# Substitutions in a nanobody against ribosome-binding factor A

The target is bacterial ribosome-binding factor A.

Target sequence: MSRRTLQIASTIERAVAEILARGLNDPRMKGMPTITSVDVKEDFSVATIAVTILPEESESVTLHALRAASGYIRRRAMKQVHLREMPRIEFVLDTGLKNQARVLELLNRAAQERAQRSGEDREGEDAQEDGHGENLA

Starting nanobody, numbered sequentially along the chain: QVQLVESGGGLVQAGGSLRLSCAASGSISSINVMGWYRQAPGKERELVAAIELYNDRAYYADSVKGRFTISRDNAKNTVYLQMNSLKPEDTAVYYCAAVNLALEIFYWGQGTQVTVSS

Modelled complex:
């Protein structure tokens, strides 16, 4: 990243961290997200915010809530730090050291499971998950 | 929606090299891991190599360690598999995968044939 994008990433990190610390009023926020990095593309089109979420069993629902709120979080961050132009915010899960074994387990499990191709099979076939059991197989 | 475009497969003699490429497009902001799987005739699909997009941590199957290298470019949209010292047992269809770890969703390419002749 350029010097300018690093400065913007640091500003975004602080603003979004404060917003997350105060909490979102969303019952799907079952876990506690912590920002681990912010990467701003050189064209300023997107800021990718990596988070860890604890406890582990709440990762999926909490990340879903964060993504659903990304527009709201972007708008609050803009007003909080008085930025005129702000990249689109996208949340991703940080798969650093603490998730290495989990990542490898998931990758090996996928070798043996039915593949989802290009997102065409996005409809739920298995309803036994909390509305997402179609990927359980 | 995520689309994956693979290239670089082909026929090569044992001891040779190939470089596979996979370009991702679409809704790629949620993708945390990209990698390569392979499936030889009569065998189960297996993980070959994968890379985490935010920290560049790489994972390799034991059978390819020291011979294959996974990497990505600075744009974070394309991954490469450099395959050196190829053996006939590396013959397989190689599939690119992109992974949303949080939702446990995998996106797959169409596959590219790699054939290593002795």

Every structure here is predicted, and every effect on binding is a computational judgment of the modelled interface, not a measurement.

## S30G/N55H

What happens when the nanobody takes S30G in CDR1 and N55H in CDR2? Predicted binding is essentially unchanged. Neither version is placed reliably on the target, so there are no contacts to compare. The starting nanobody remains the template, the best design so far and the basis of the next candidate.

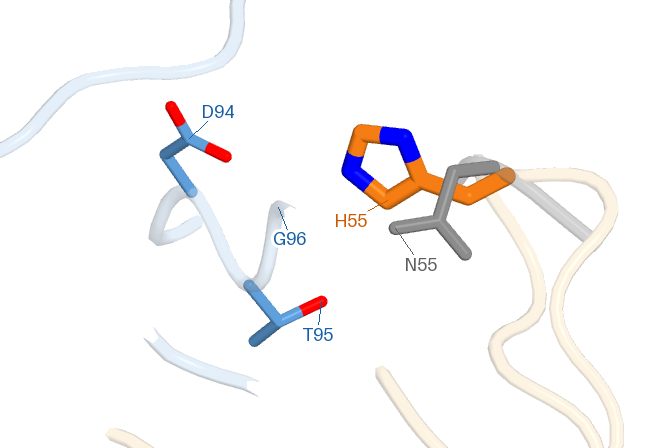
N55H near target D94, T95 and G96, with the old binder overlaid on the new pose, the old side chain gray, the new one orange and the target blue. The close-ups each come from a single predicted structure, whose polar contacts are dashed; the discussion ignores those that don't recur across predictions.

## S30D

What does an acid in CDR1, S30D, do? Predicted affinity rises sharply. The complex now has a well-defined arrangement, in which the nanobody's D30 forms a salt bridge with R67 on a target helix. The charge pair plausibly supplies an anchor that neutral serine could not. This candidate becomes the template.

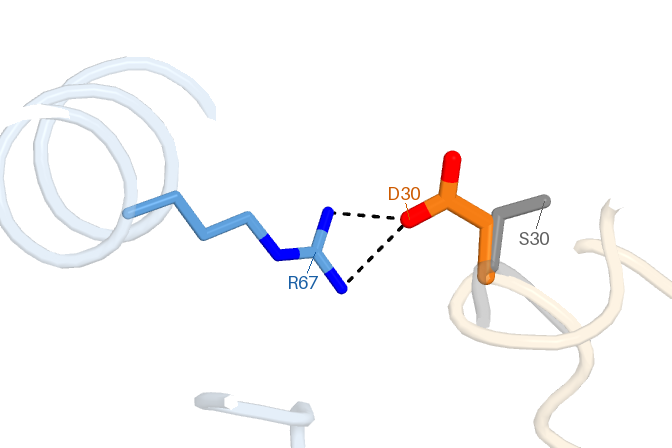
S30D beside target R67, with the old binder overlaid on the new pose.

## L101F/F106W

How do larger side chains in CDR3, L101F/F106W, fare? The predicted effect is strongly negative. In the template, L101 rests against target T95, K98 and V103. F106 lies on the target's helical L106, L107 and A110 and makes a main-chain hydrogen bond with its E134. The candidate has no dependable placement, perhaps through crowding, though this pair alone cannot show which substitution is responsible.

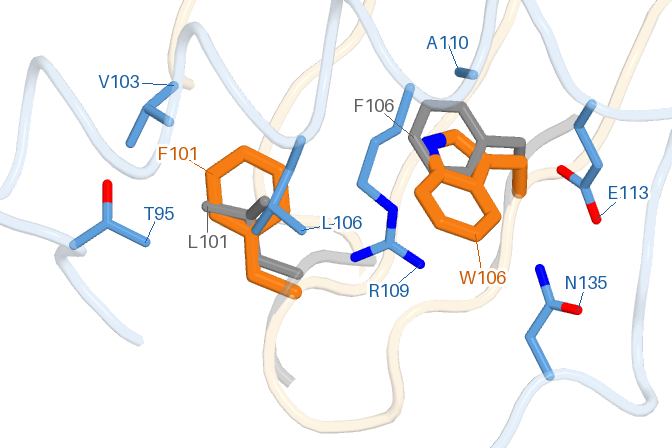
L101F/F106W among target T95, V103, L106, R109, A110, E113 and N135.

## L101W

And tryptophan at the first of those positions, L101W? Predicted affinity falls steeply. The indole keeps leucine's contacts with target T95 and V103, drops K98, and reaches L93, R102 and L106.

The nanobody shifts, however. Its A50 gains contact with target L107, but hydrogen bonds disappear between its S29 backbone and target R67, its R57 and the target G96 backbone, and the main chains of its E104 and target L136. The bulky ring seems to gain local contact at the expense of the wider fit.

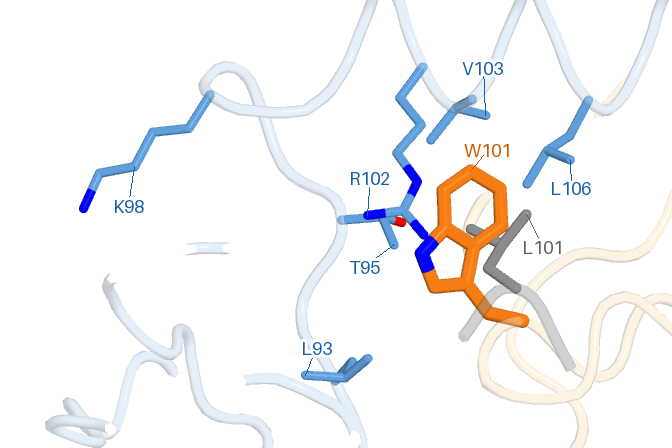
L101W among target L93, T95, K98, R102, V103 and L106.

## F106W

What about F106W on its own? Predicted binding is greatly reduced, and the nanobody loses its defined position. Phenylalanine covers a hydrophobic patch of the target helix while its backbone bonds to target E134, and a larger ring may be unable to do both. This substitution could therefore account for the L101F/F106W result, leaving the effect of L101F unknown.

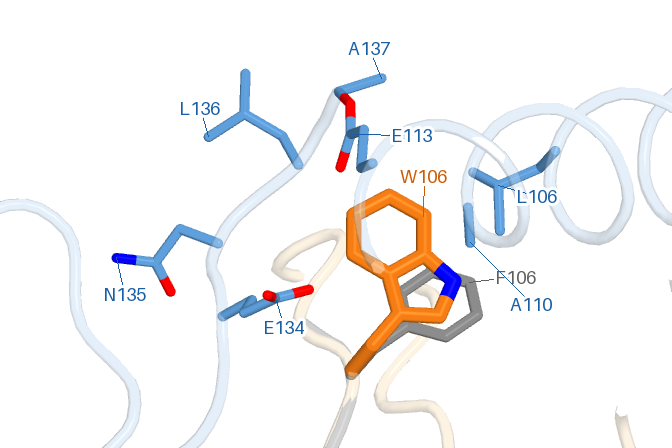
F106W overlaid on the template's pose, near target L106, A110, E113 and E134 to A137.

## Y59W/Y107H

What follows from exchanging two tyrosines, Y59W in CDR2 and Y107H in CDR3? Predicted affinity drops a long way. The template's Y59 lies along Q100, V103 and L104 of the target helix, and its Y107 meets G133 in the target's tail. No trustworthy complex emerges with the new rings. Tryptophan may be too wide, or histidine too small and polar, but their effects cannot be separated.

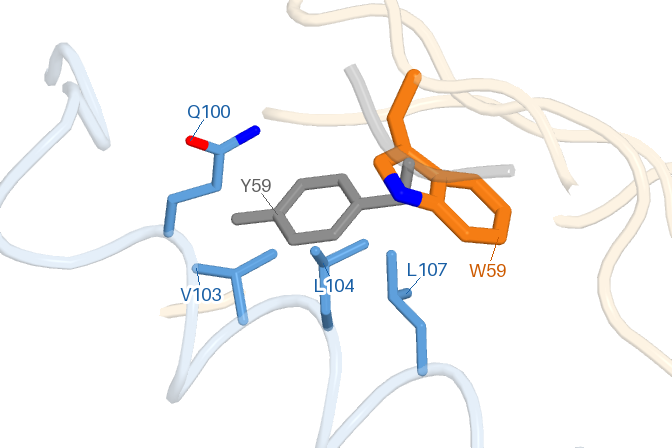
Y59W beside target Q100, V103, L104 and L107.

## S29I/I105V

Where does S29I in CDR1, together with I105V in CDR3, lead? The predicted effect is strongly positive. S29 offered a backbone hydrogen bond to target R67, whereas I29 nestles against R67 and the strand residue E90, whose side chains both have nonpolar stems. I105 leaned on target N135, while the shorter V105 only grazes E134 and N135.

The gain comes even though the nanobody's N32 loses a hydrogen bond to the target L93 backbone and its E104 loses a salt bridge to target R109. The new packing at position 29 is a tempting explanation, but neither substitution is isolated. Both enter the template, joining D30.

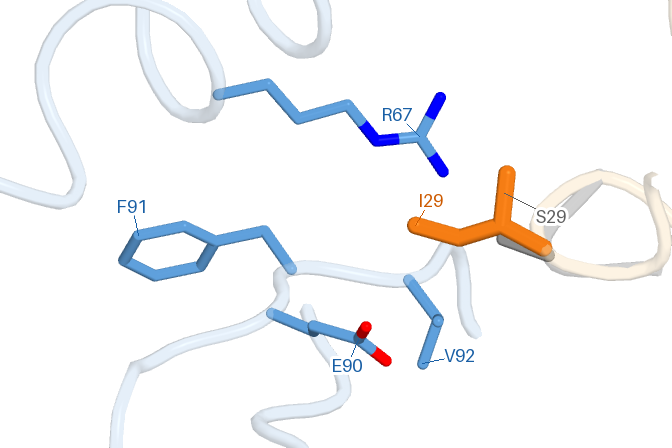
S29I near target R67, E90, F91 and V92.

## V33W

How does the complex respond to V33W in CDR1? Predicted binding is much reduced. The compact valine touches L107 on the target helix, and with tryptophan the docking becomes uncertain. Both residues are hydrophobic, so lack of room is the likelier cause.

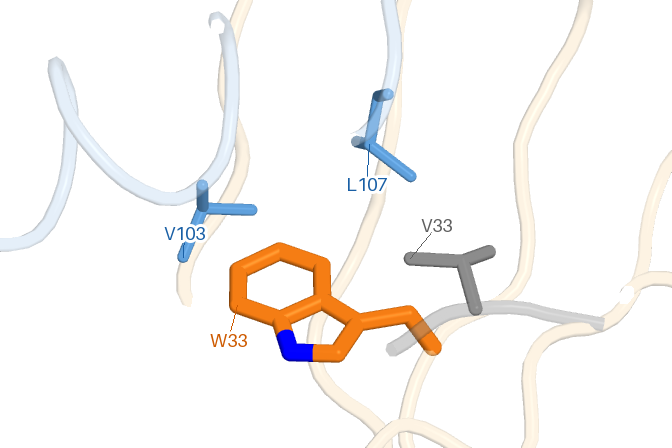
V33W beside target V103 and L107.

## N55G/Y59D

What comes of N55G/Y59D in CDR2? Predicted affinity falls heavily, with no clear binding mode left. N55 hydrogen-bonds to target D94, which glycine has no side chain to do. Y59 covers target Q100, V103 and L104, and aspartate would bring a charge to that largely nonpolar surface. Either change could be responsible.

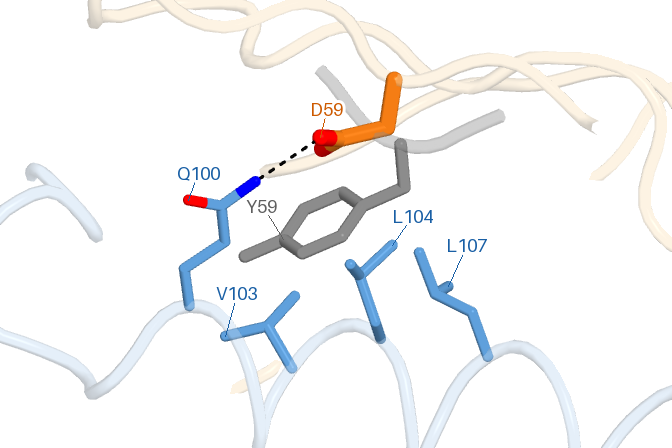
Y59D beside target Q100, V103, L104 and L107.

## E52Q

What difference does an amide in place of an acid make, with E52Q in CDR2? The predicted effect is large and negative. E52 hydrogen-bonds to T95 in a target loop, and the glutamine version finds no secure position. Glutamine is similar in size and can also hydrogen-bond, so the contact does not fully explain this. The charged carboxylate may be the better acceptor here.

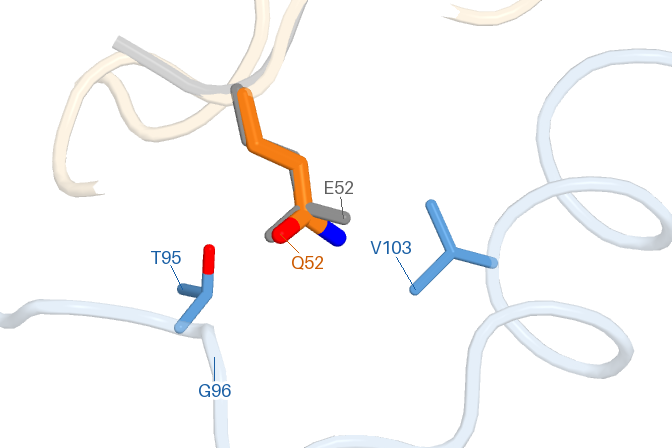
E52Q overlaid on the template's pose, near target T95, G96 and V103.

## I29S/D30S

What if CDR1 returns to its serines, through I29S/D30S? Predicted affinity plunges. The substitutions remove both the isoleucine against target R67 and E90 and the salt bridge to R67, and the placement is uncertain again. This candidate is simply the starting nanobody with I105V, so that valine cannot establish the modelled interface by itself.

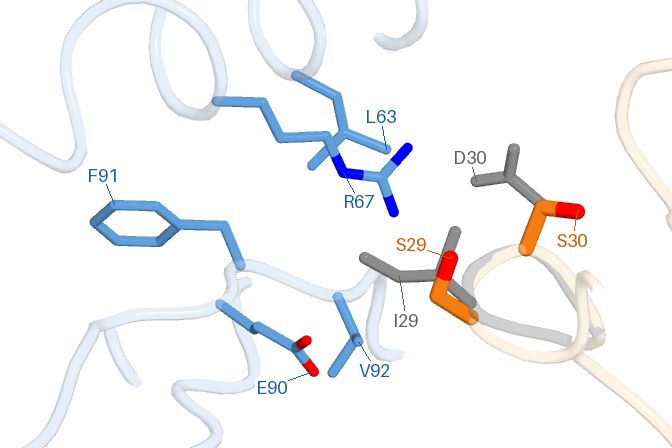
I29S/D30S overlaid on the template's pose, near target L63, R67, E90, F91 and V92.

## Y54K/N55S

How does Y54K/N55S in CDR2 play out? Predicted binding is severely reduced. Y54 sits on the target's strand residues V92 and D94, and N55 hydrogen-bonds to D94. Lysine might be expected to pair with that acid, yet no convincing complex forms. It lacks tyrosine's flat face, and serine may be too short to replace asparagine, so either could be the cause.

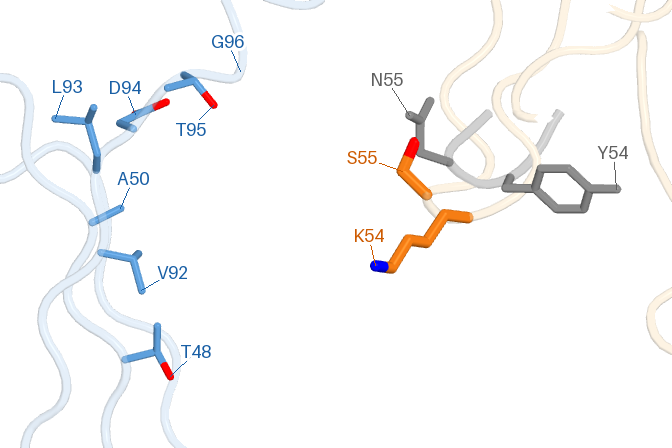
Y54K/N55S near target T48, A50 and V92 to G96.

## Y54R/R57I

What does moving an arginine within CDR2, through Y54R/R57I, bring? Predicted affinity falls far below the template's, and the orientation is unresolved. R57 donates hydrogen bonds to the backbone of target T95, G96 and K98 and lies against G96 and Q100. Isoleucine's side chain cannot form such bonds. Position 54 also gives up its ring on target V92 and D94, so the loss cannot be assigned to R57I alone.

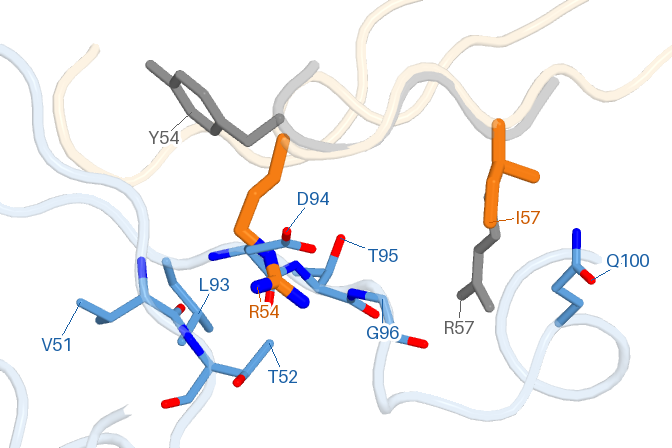
Y54R/R57I overlaid on the template's pose, near target V51, T52, L93 to G96 and Q100.

## R57M/E104L

What happens when two charged residues turn hydrophobic, with R57M in CDR2 and E104L in CDR3? The predicted effect is markedly negative, and the model no longer settles on a complex. Methionine has much of arginine's reach but none of its side-chain donors for the target loop. E104 touches target L106 and bonds main chain to main chain with L136, both of which leucine could in principle do. That casts suspicion on R57M without proving it.

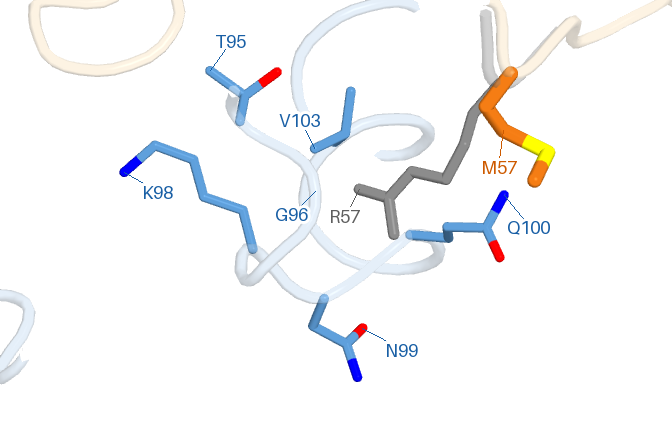
R57M overlaid on the template's pose, near target T95, G96, K98 to Q100 and V103.

## E52H/L101D

What is the effect of E52H in CDR2 with L101D in CDR3? Predicted affinity declines steeply, leaving no credible arrangement. Histidine, like glutamine, removes the carboxylate that bonds to target T95. Aspartate puts a charge where leucine fits against target T95 and V103, which is probably costly in a nonpolar contact. The share of each is unknown.

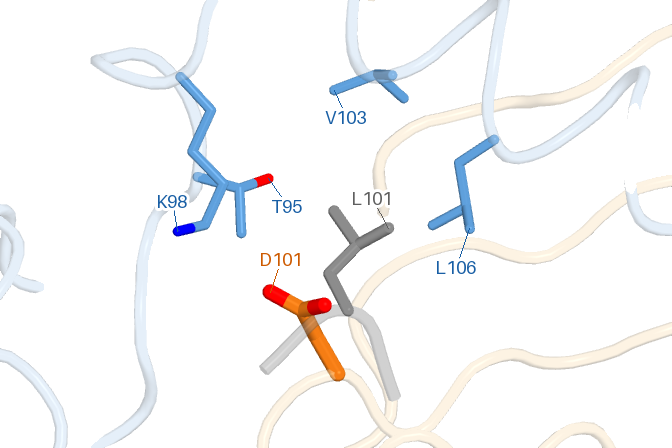
L101D overlaid on the template's pose, near target T95, K98, V103 and L106.

## The resulting nanobody

The best design carries S29I/S30D/I105V. It has a confidently modelled interface and far higher predicted affinity than the starting nanobody.

Its sequence: QVQLVESGGGLVQAGGSLRLSCAASGSIIDINVMGWYRQAPGKERELVAAIELYNDRAYYADSVKGRFTISRDNAKNTVYLQMNSLKPEDTAVYYCAAVNLALEVFYWGQGTQVTVSS

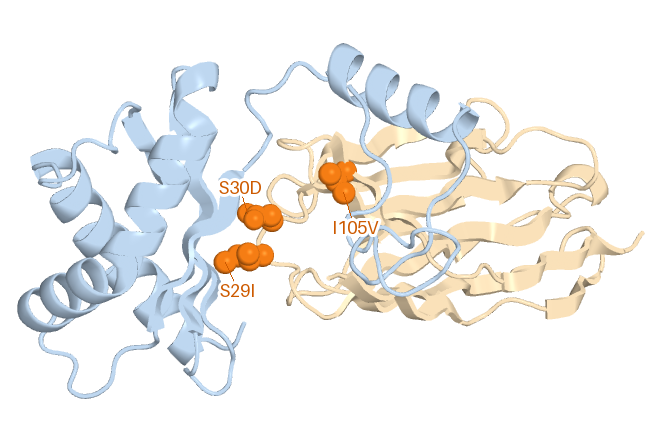
The whole final complex, with the target pale blue, the nanobody pale orange and the side chains that differ from the start as orange spheres.

## What this target wants from a binder

Around target R67, the predictions favor an acid at nanobody position 30, the clearest gain from a single substitution. They also favor isoleucine at 29, although its benefit appears only in company with V105.

Along the target's strand and loop from V92 to K98, they favor keeping CDR2 as it is: a carboxylate at 52 for T95, an aromatic ring at 54 for V92 and D94, an amide at 55 for D94, and arginine at 57 for the loop backbone. Only position 52 is tested alone.

On the target helix from Q100 to A111, they favor hydrophobic and aromatic side chains of the existing sizes, namely the nanobody's V33, Y59, L101 and F106. Its framework residues Y37, R45 and L47 also meet this helix but are never varied, and its E104 and F106 hold the target's tail through main-chain hydrogen bonds.

The predictions most clearly disfavor tryptophan at 33, 101 or 106 and glutamine at 52. Paired substitutions also argue, less directly, against putting charges on the helix's nonpolar face or removing the hydrogen-bonding side chains of CDR2.